Substitutions in a nanobody against a Bullifex DUF2200 protein

The binder covers a mostly helical surface of the DUF2200 domain-containing protein from Bullifex, where hydrophobic side chains mix with lysines and a few acidic residues. It is a nanobody of 126 residues, numbered sequentially along the chain rather than by an antibody scheme. All structures and binding effects here are computed estimates that only experiments could confirm.

Target: MDMEKLFNFKLSKIYPLLVAKAQKKNRSEEEVIACIIWLTGYDEEKIKNILLSDITYKDFFVNAPCMNEKRYLVKGSICGIKIEAIEDPIYKDIRILDKLIDDLAKGKSLEKLLP

Starting binder: QVQLQESGGGLVQAGGSLRLSCAASGSRVDLGVMGWYRQAPGKEREFVAGIDVFRVTKYADSVKGRFTISRDNAKNTVYLQMNSLKPEDTAVYYCAVLLGLFGSRRLSDPDEVNYWGQGTQVTVSS

Predicted structure:
Amino acid sequence: MDMEKLFNFKLSKIYPLLVAKAQKKNRSEEEVIACIIWLTGYDEEKIKNILLSDITYKDFFVNAPCMNEKRYLVKGSICGIKIEAIEDPIYKDIRILDKLIDDLAKGKSLEKLLP
Amino acid sequence: QVQLQESGGGLVQAGGSLRLSCAASGSRVDLGVMGWYRQAPGKEREFVAGIDVFRVTKYADSVKGRFTISRDNAKNTVYLQMNSLKPEDTAVYYCAVLLGLFGSRRLSDPDEVNYWGQGTQVTVSS
Repeated sequence: MDMEKLFNFKLSKIYPLLVAKAQKKNRSEEEVIACIIWLTGYDEEKIKNILLSDITYKDFFVNAPCMNEKRYLVKGSICGIKIEAIEDPIYKDIRILDKLIDDLAKGKSLEKLLP
Repeated sequence: QVQLQESGGGLVQAGGSLRLSCAASGSRVDLGVMGWYRQAPGKEREFVAGIDVFRVTKYADSVKGRFTISRDNAKNTVYLQMNSLKPEDTAVYYCAVLLGLFGSRRLSDPDEVNYWGQGTQVTVSS
């Protein structure tokens, strides 16, 4: 895995992919934002401003106000990667967000996803 | 929208080789997971191989060691090098695209596929 390439993607290019994945399964952009708020501690206004910037995916997580400690309850695999086995903390957080959106797209309620 | 153009199919003797290509164009295709499915007469469409933007690959067990998937990110083109072909490899081969950064394994679920090609026939004679 080329983590440096992943880390240097602009969040503004990544975010629409997360929304599109959810919307394909009739989940809303607001629900995606709720997952991001829960995970990172950013509020909605800050997320909207960040999406207008050139922030990288890595710096989005590095600059997060309060990464939720309950995020380690997010377990299992996505695309053949076990989240709990990931050592790099930024890569782990990227994969946690991807898993949250995958589960959202599979129909899980926000109440179950975001304890 | 994404447009897919497959090429490289044909007739080949058992033990031979073919190389399939699929060129993708359209919005966000540069962030797409690309790959191949195949469908033999009277059978269900089955996953063959997938490759994500980071060149992480997934292969069906039946083709491991014989087929190699690769991609040219500048051309948004995926290739399937098919070696040691067998009569059971005879099928229509379909290009498949899923929009997302990760998901060479996700591409193996046909419900996750966003776009399909028209297909190209591969026939392997004994």

Each mutant is made from the baseline, the best design so far, and compared with it. Substitutions are always in the binder.

1. K58I replaces a CDR2 lysine that has no lasting contact with the target. The prediction for K58I: a better binder, and the new baseline. The isoleucine makes no steady contact either. Binder F102 gains target D98 and loses target C79, and binder D30 loses its salt bridge to target K13. These shifts do not explain the gain.

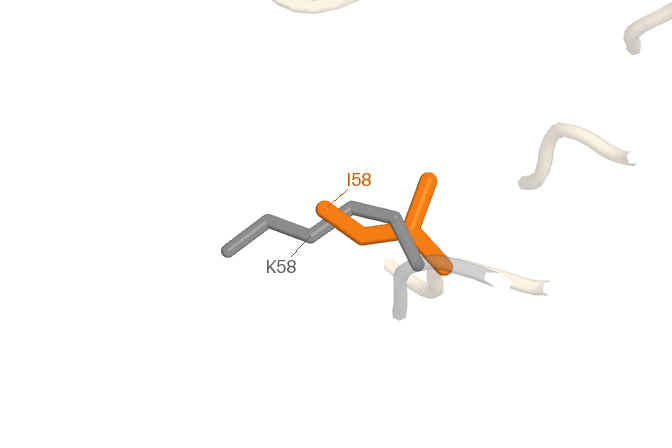
K58I, with no target residue near enough to draw; close-ups show old side chains in gray, new ones in orange and target residues in blue. Throughout, dashed lines are the polar contacts of just the one model drawn; only those that persist from model to model count as bonds in the text.

2. R28K, L101V and F102L come together. In CDR1, R28 grazes target L17; in CDR3, L101 rests on target F9 and I14, and F102 on target L6, I94, R95 and D98. The complex with this mutant is predicted to hold together far less tightly, so the baseline stays. No reliable binding position emerges. Shrinking two neighboring hydrophobic side chains may be the cause, but no substitution can be blamed individually.

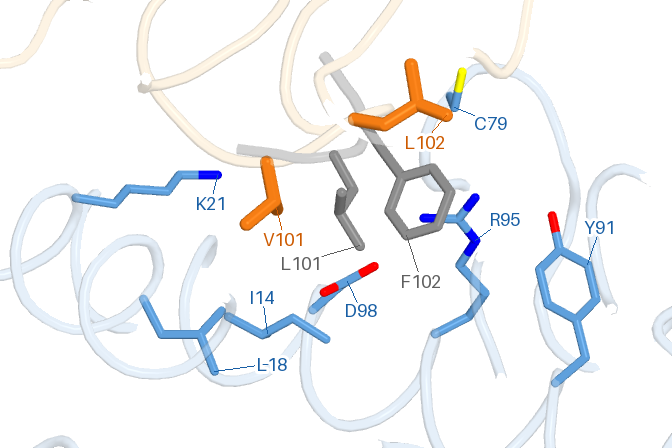
F102L and L101V, with target residues including I14, C79, R95 and D98.

3. G103A adds a methyl group at a CDR3 position with no persistent target contact. Should G103A be adopted, the target is expected to be held more tightly, and it is carried forward. The alanine brushes target I78 and C79, binder L101 reaches target L17, and binder R105 no longer sits near the like charge of target K106. The methyl may fill a little space while steadying the loop.

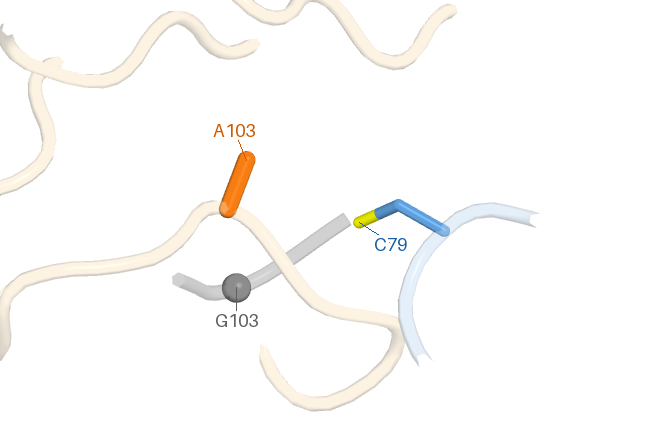
G103A beside target C79.

4. G100S changes a CDR3 glycine that lightly touches target L17. The estimate for G100S: a better binder, which becomes the baseline. The serine skims target L17 and K21. Elsewhere, binder V53 gains a backbone hydrogen bond to target K5 and contact with target F9, while binder L99 settles against target A20. A less flexible loop may seat the whole binder better.

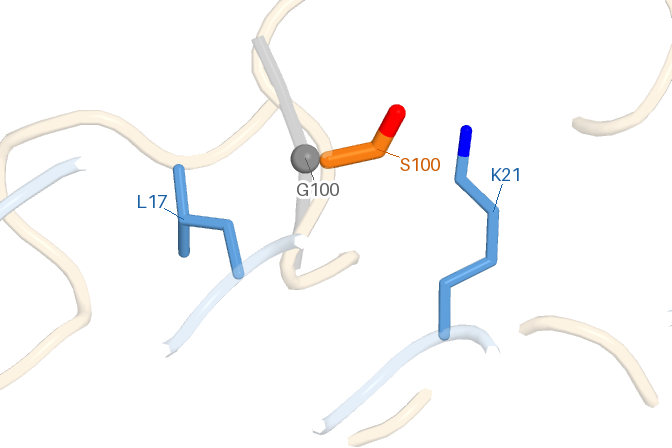
G100S with target L17 and K21.

5. L99I alters a CDR3 leucine lying against target L17 and A20. The modelled complex is far less tight than the baseline's, and the substitution is dropped. Isoleucine only grazes L17. Binder L101 gains target L6, but binder V53 loses its K5 hydrogen bond and its F9 contact. Branching next to the backbone probably fits this helix face less well than leucine's shape does.

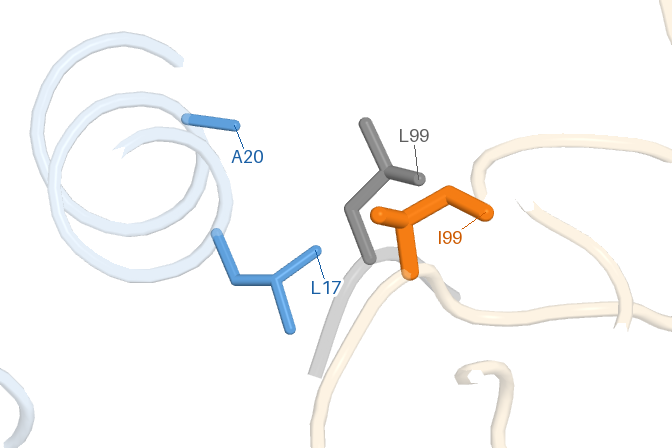
L99I with target L17 and A20.

6. L99G removes the same leucine side chain from target L17 and A20. With L99G adopted, the target is predicted to be held far more weakly, so leucine stays. Glycine makes only faint contact with target L17 and K21. Binder R28, L31 and F102 pick up target P16, I14 and C79 respectively, but F102 loses target I94 and D98. With both replacements doing badly, the site seems to need leucine's bulk as well as its shape.

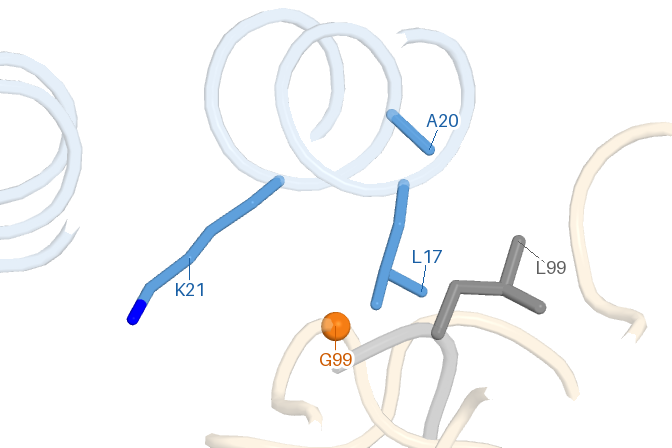
L99G with target L17, A20 and K21.

7. R28L, L31Y and G32S rework CDR1, where R28 brushes target L17 and A20, L31 lies on target F9 and K13, and G32 has no stable contact. The computed result for the three: a better binder, and all enter the baseline. L28 sits against target P16 and A20, Y31 adds target I14 to the earlier contacts, and S32 just reaches target L17. Wider coverage of the hydrophobic helix face is a plausible reason, though the credit cannot be divided.

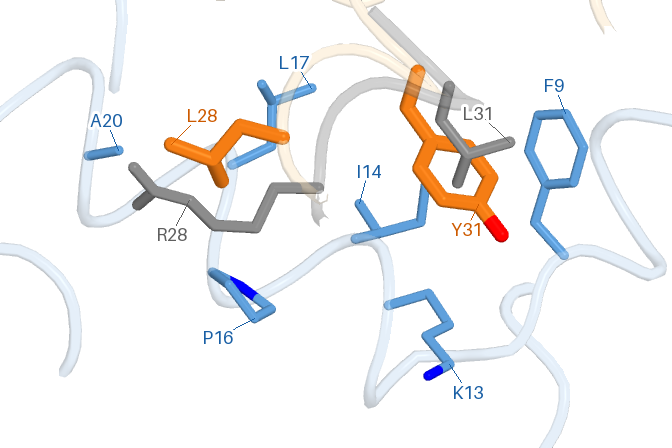
L31Y and R28L with target F9, K13, I14, P16, L17 and A20.

8. F54Y adds a hydroxyl to the CDR2 ring that nestles among target M1, K5, L6 and F9. The complex with F54Y is predicted to be far less tight, and the baseline is unchanged. Tyrosine keeps all but K5. Binder V53 now leans on K5 but loses its backbone hydrogen bond to it, and binder L28 loses target P16. This largely nonpolar site may have no room or partner for a hydroxyl.

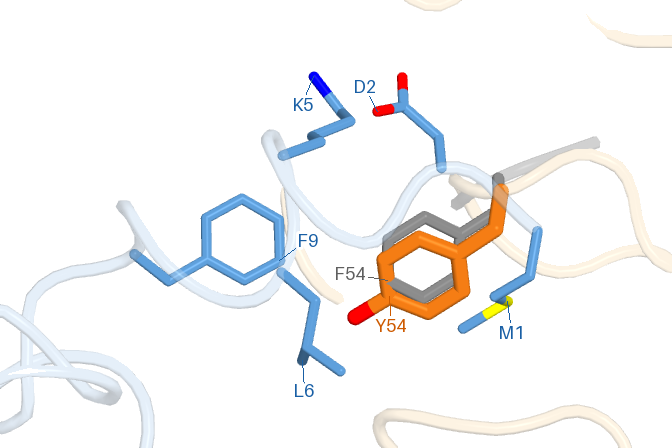
F54Y with target M1, D2, K5, L6 and F9.

9. L101S puts a small polar residue where leucine meets target F9 and I14. Should it be adopted, the expected hold on the target is far weaker, so it is set aside. Serine merely skims target I14 and L17, and the hydrogen bond from binder V53 to target K5 disappears. The likely cost is a hydrophobic patch left poorly covered.

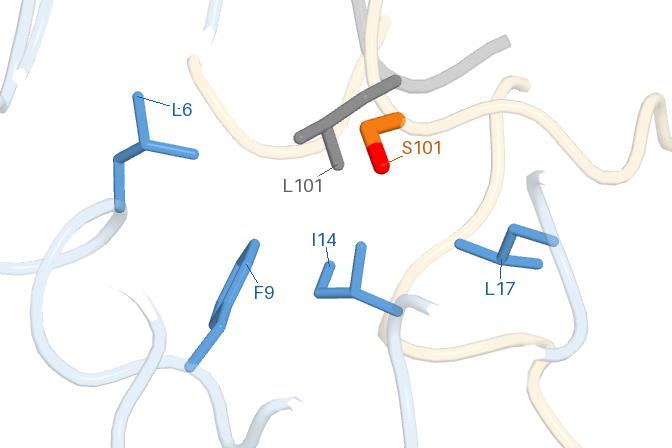
L101S with target L6, F9, I14 and L17.

10. S32T enlarges the CDR1 serine that just reaches target L17. The prediction for S32T: a worse binder, so serine remains. Threonine touches L17 just as lightly, and the contacts offer no explanation.

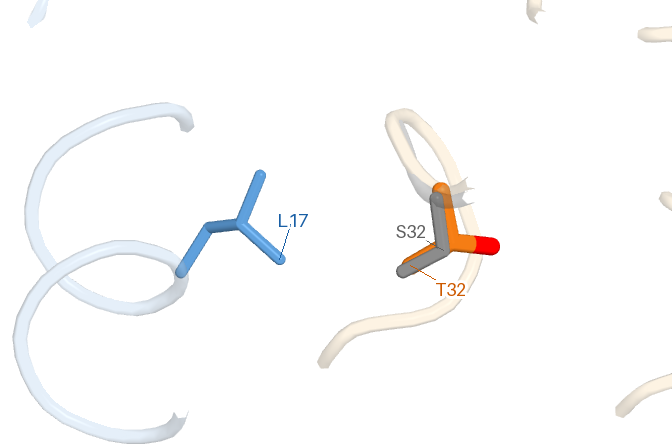
S32T beside target L17.

11. D111P replaces a CDR3 aspartate in glancing contact with target K25. The complex with D111P is computed to be less tight than the baseline's, and it is not kept. Proline retains the same faint contact. Losing a negative charge near a lysine, or constraining the backbone, could be responsible, but the contacts do not say.

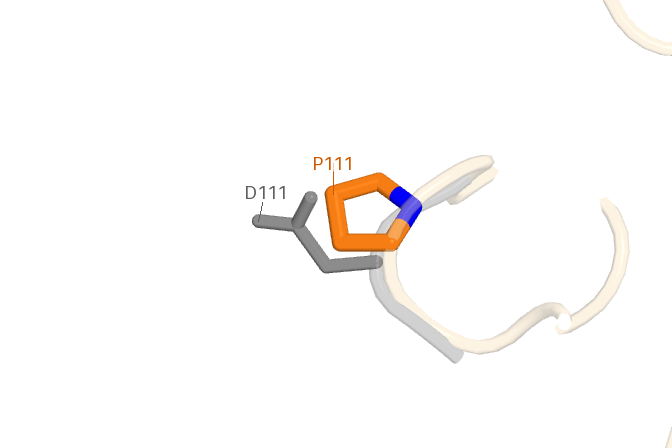
D111P, with no target residue near enough to draw.

12. Y31T, F102I and S104K come together. Y31 covers target F9, K13 and I14, F102 spans target M1, L6, C79, R95 and D98, and S104 rests on target C79. Should all three be adopted, the target is predicted to be held far more weakly, and the baseline stands. T31 keeps only F9 and I102 only L6, and binder V53 loses its hydrogen bond to target K5. K104 keeps C79 and forms salt bridges with target D98 and D102, though it lies near the positive target K21. Binder D30 also pairs with target K13 again. The new charge pairs apparently cannot make up for the loss of two aromatic rings.

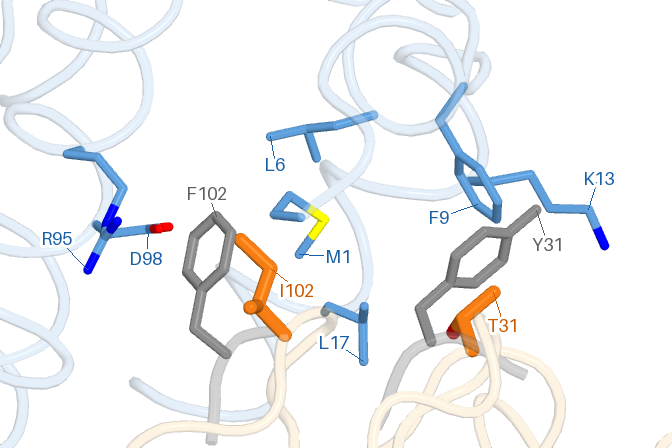
F102I and Y31T, with target residues including L6, F9, K13, R95 and D98.

13. F102D puts an acid in place of the ring that spans target M1, L6, C79, R95 and D98. The estimate for F102D: a far worse binder, which is discarded. The mutant cannot be placed on the target with any certainty. Although target R95 could offer a charge partner, a carboxylate probably pays heavily for sitting among hydrophobic groups and beside target D98.

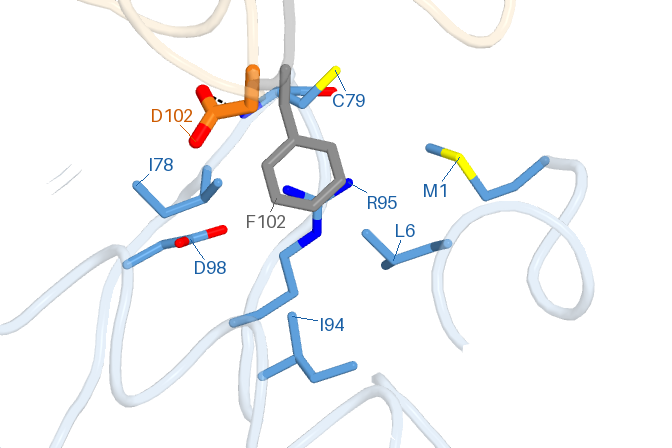
F102D, with target residues including L6, C79, I94, R95 and D98.

14. R106S removes a CDR3 arginine that forms a salt bridge with target D102 while lying close to target K21. The complex with R106S is predicted to be about as tight as the baseline's, which is retained. Serine has no lasting target contact. The arginine's attraction to D102 and repulsion from K21 may roughly cancel.

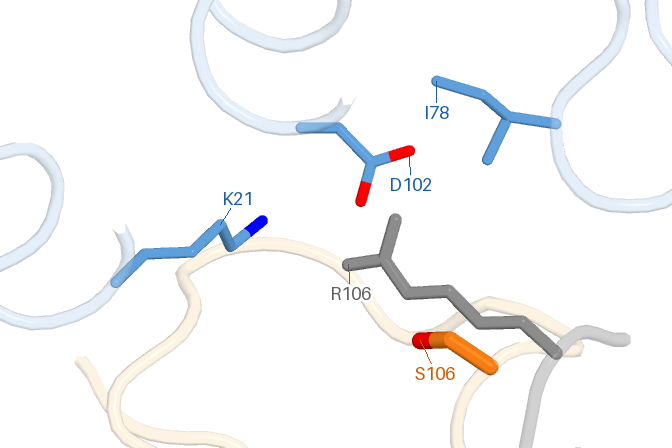
R106S with target K21, I78 and D102.

15. L28P changes the CDR1 leucine resting on target P16 and A20. Should L28P be adopted, the modelled hold on the target is weaker, so leucine is kept. Proline only grazes target L17. Binder F54 also loses target K5, and binder R106 loses its salt bridge to target D102. Proline probably lacks the reach to cover P16 and A20, and may also bend the loop.

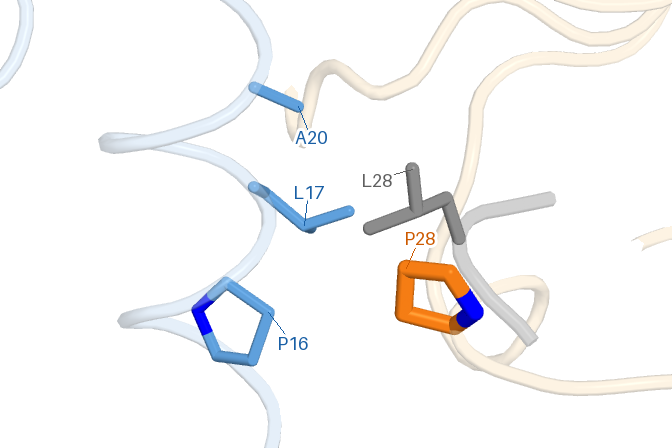
L28P with target P16, L17 and A20.

16. L99G, S100V and L101T alter three consecutive CDR3 residues. L99 lies along target L17, A20 and K21, S100 hydrogen-bonds to K21, and L101 meets target F9 and I14. The prediction for this mutant: a far worse binder, leaving the baseline in place. No dependable arrangement of the complex appears. L99G is already very costly alone, so the effects of the other two cannot be read from this result.

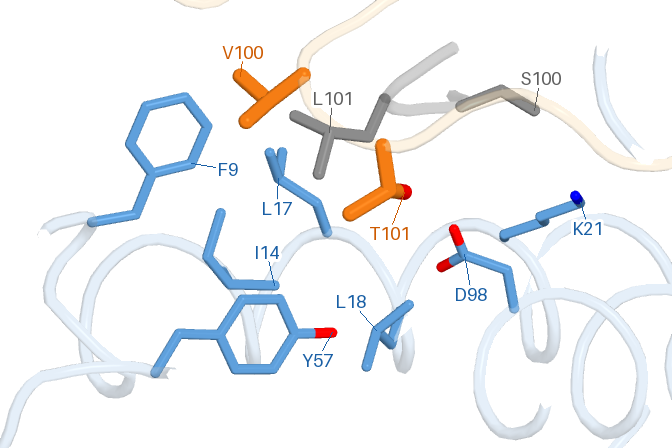
L101T and S100V, with target residues including F9, I14, L17 and K21.

17. F102T places a small, uncharged residue where the ring contacts target M1, L6, C79, R95 and D98. The complex with F102T is expected to be far less tight, and the baseline is kept. Threonine reaches only C79, and binder L28 loses target P16. Since every mutant lacking F102 fares much worse, charged or not, the ring's size and nonpolar surface appear to be what matters.

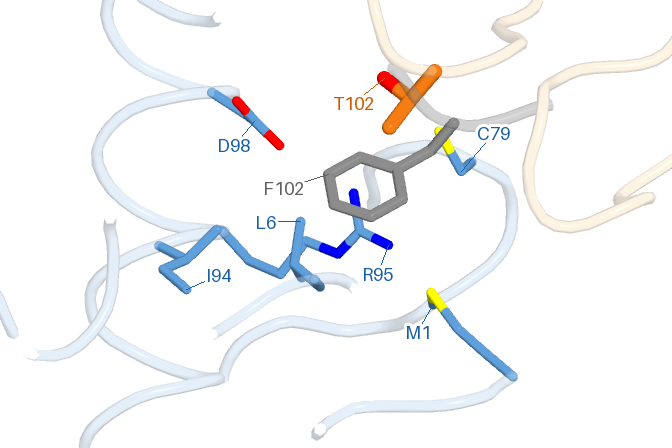
F102T with target M1, L6, C79, I94, R95 and D98.

The best design is mutant 7, which carries R28L, L31Y, G32S, K58I, G100S and G103A. It is predicted to bind far better than the starting nanobody, and its interface is modelled with confidence.

Final binder: QVQLQESGGGLVQAGGSLRLSCAASGSLVDYSVMGWYRQAPGKEREFVAGIDVFRVTIYADSVKGRFTISRDNAKNTVYLQMNSLKPEDTAVYYCAVLLSLFASRRLSDPDEVNYWGQGTQVTVSS

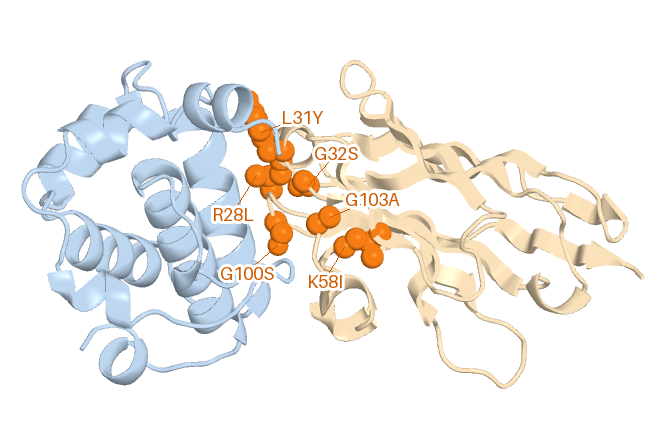
The final complex, with the target in pale blue, the binder in pale orange and side chains that differ from the start as orange spheres.

Against this target, the predictions favor broad hydrophobic coverage with closely matched shapes. Binder positions 54 and 102 call for phenylalanine, the first among target M1, K5, L6 and F9, the second reaching from L6 to C79, R95 and D98. Leucines suit position 99, over target L17 and A20, and position 101, over F9 and I14. In CDR1, L28, Y31 and S32 are favored as a set that extends coverage along the helix. Serine at 100, which hydrogen-bonds to target K21 in the final model, and alanine at 103 are preferred to glycine. Isoleucine at 58 helps for no evident reason.

The predictions argue against shrinking the main hydrophobic residues or making them polar, and even against changes as modest as L99I, F54Y and S32T. Proline is disfavored at 28 and 111. Several of the poorest mutants lose the backbone hydrogen bond between binder V53 and target K5, so it appears worth preserving. Salt bridges seem to count for less: the one from binder R106 can go at little predicted cost, and new ones do not rescue a mutant stripped of two aromatic rings.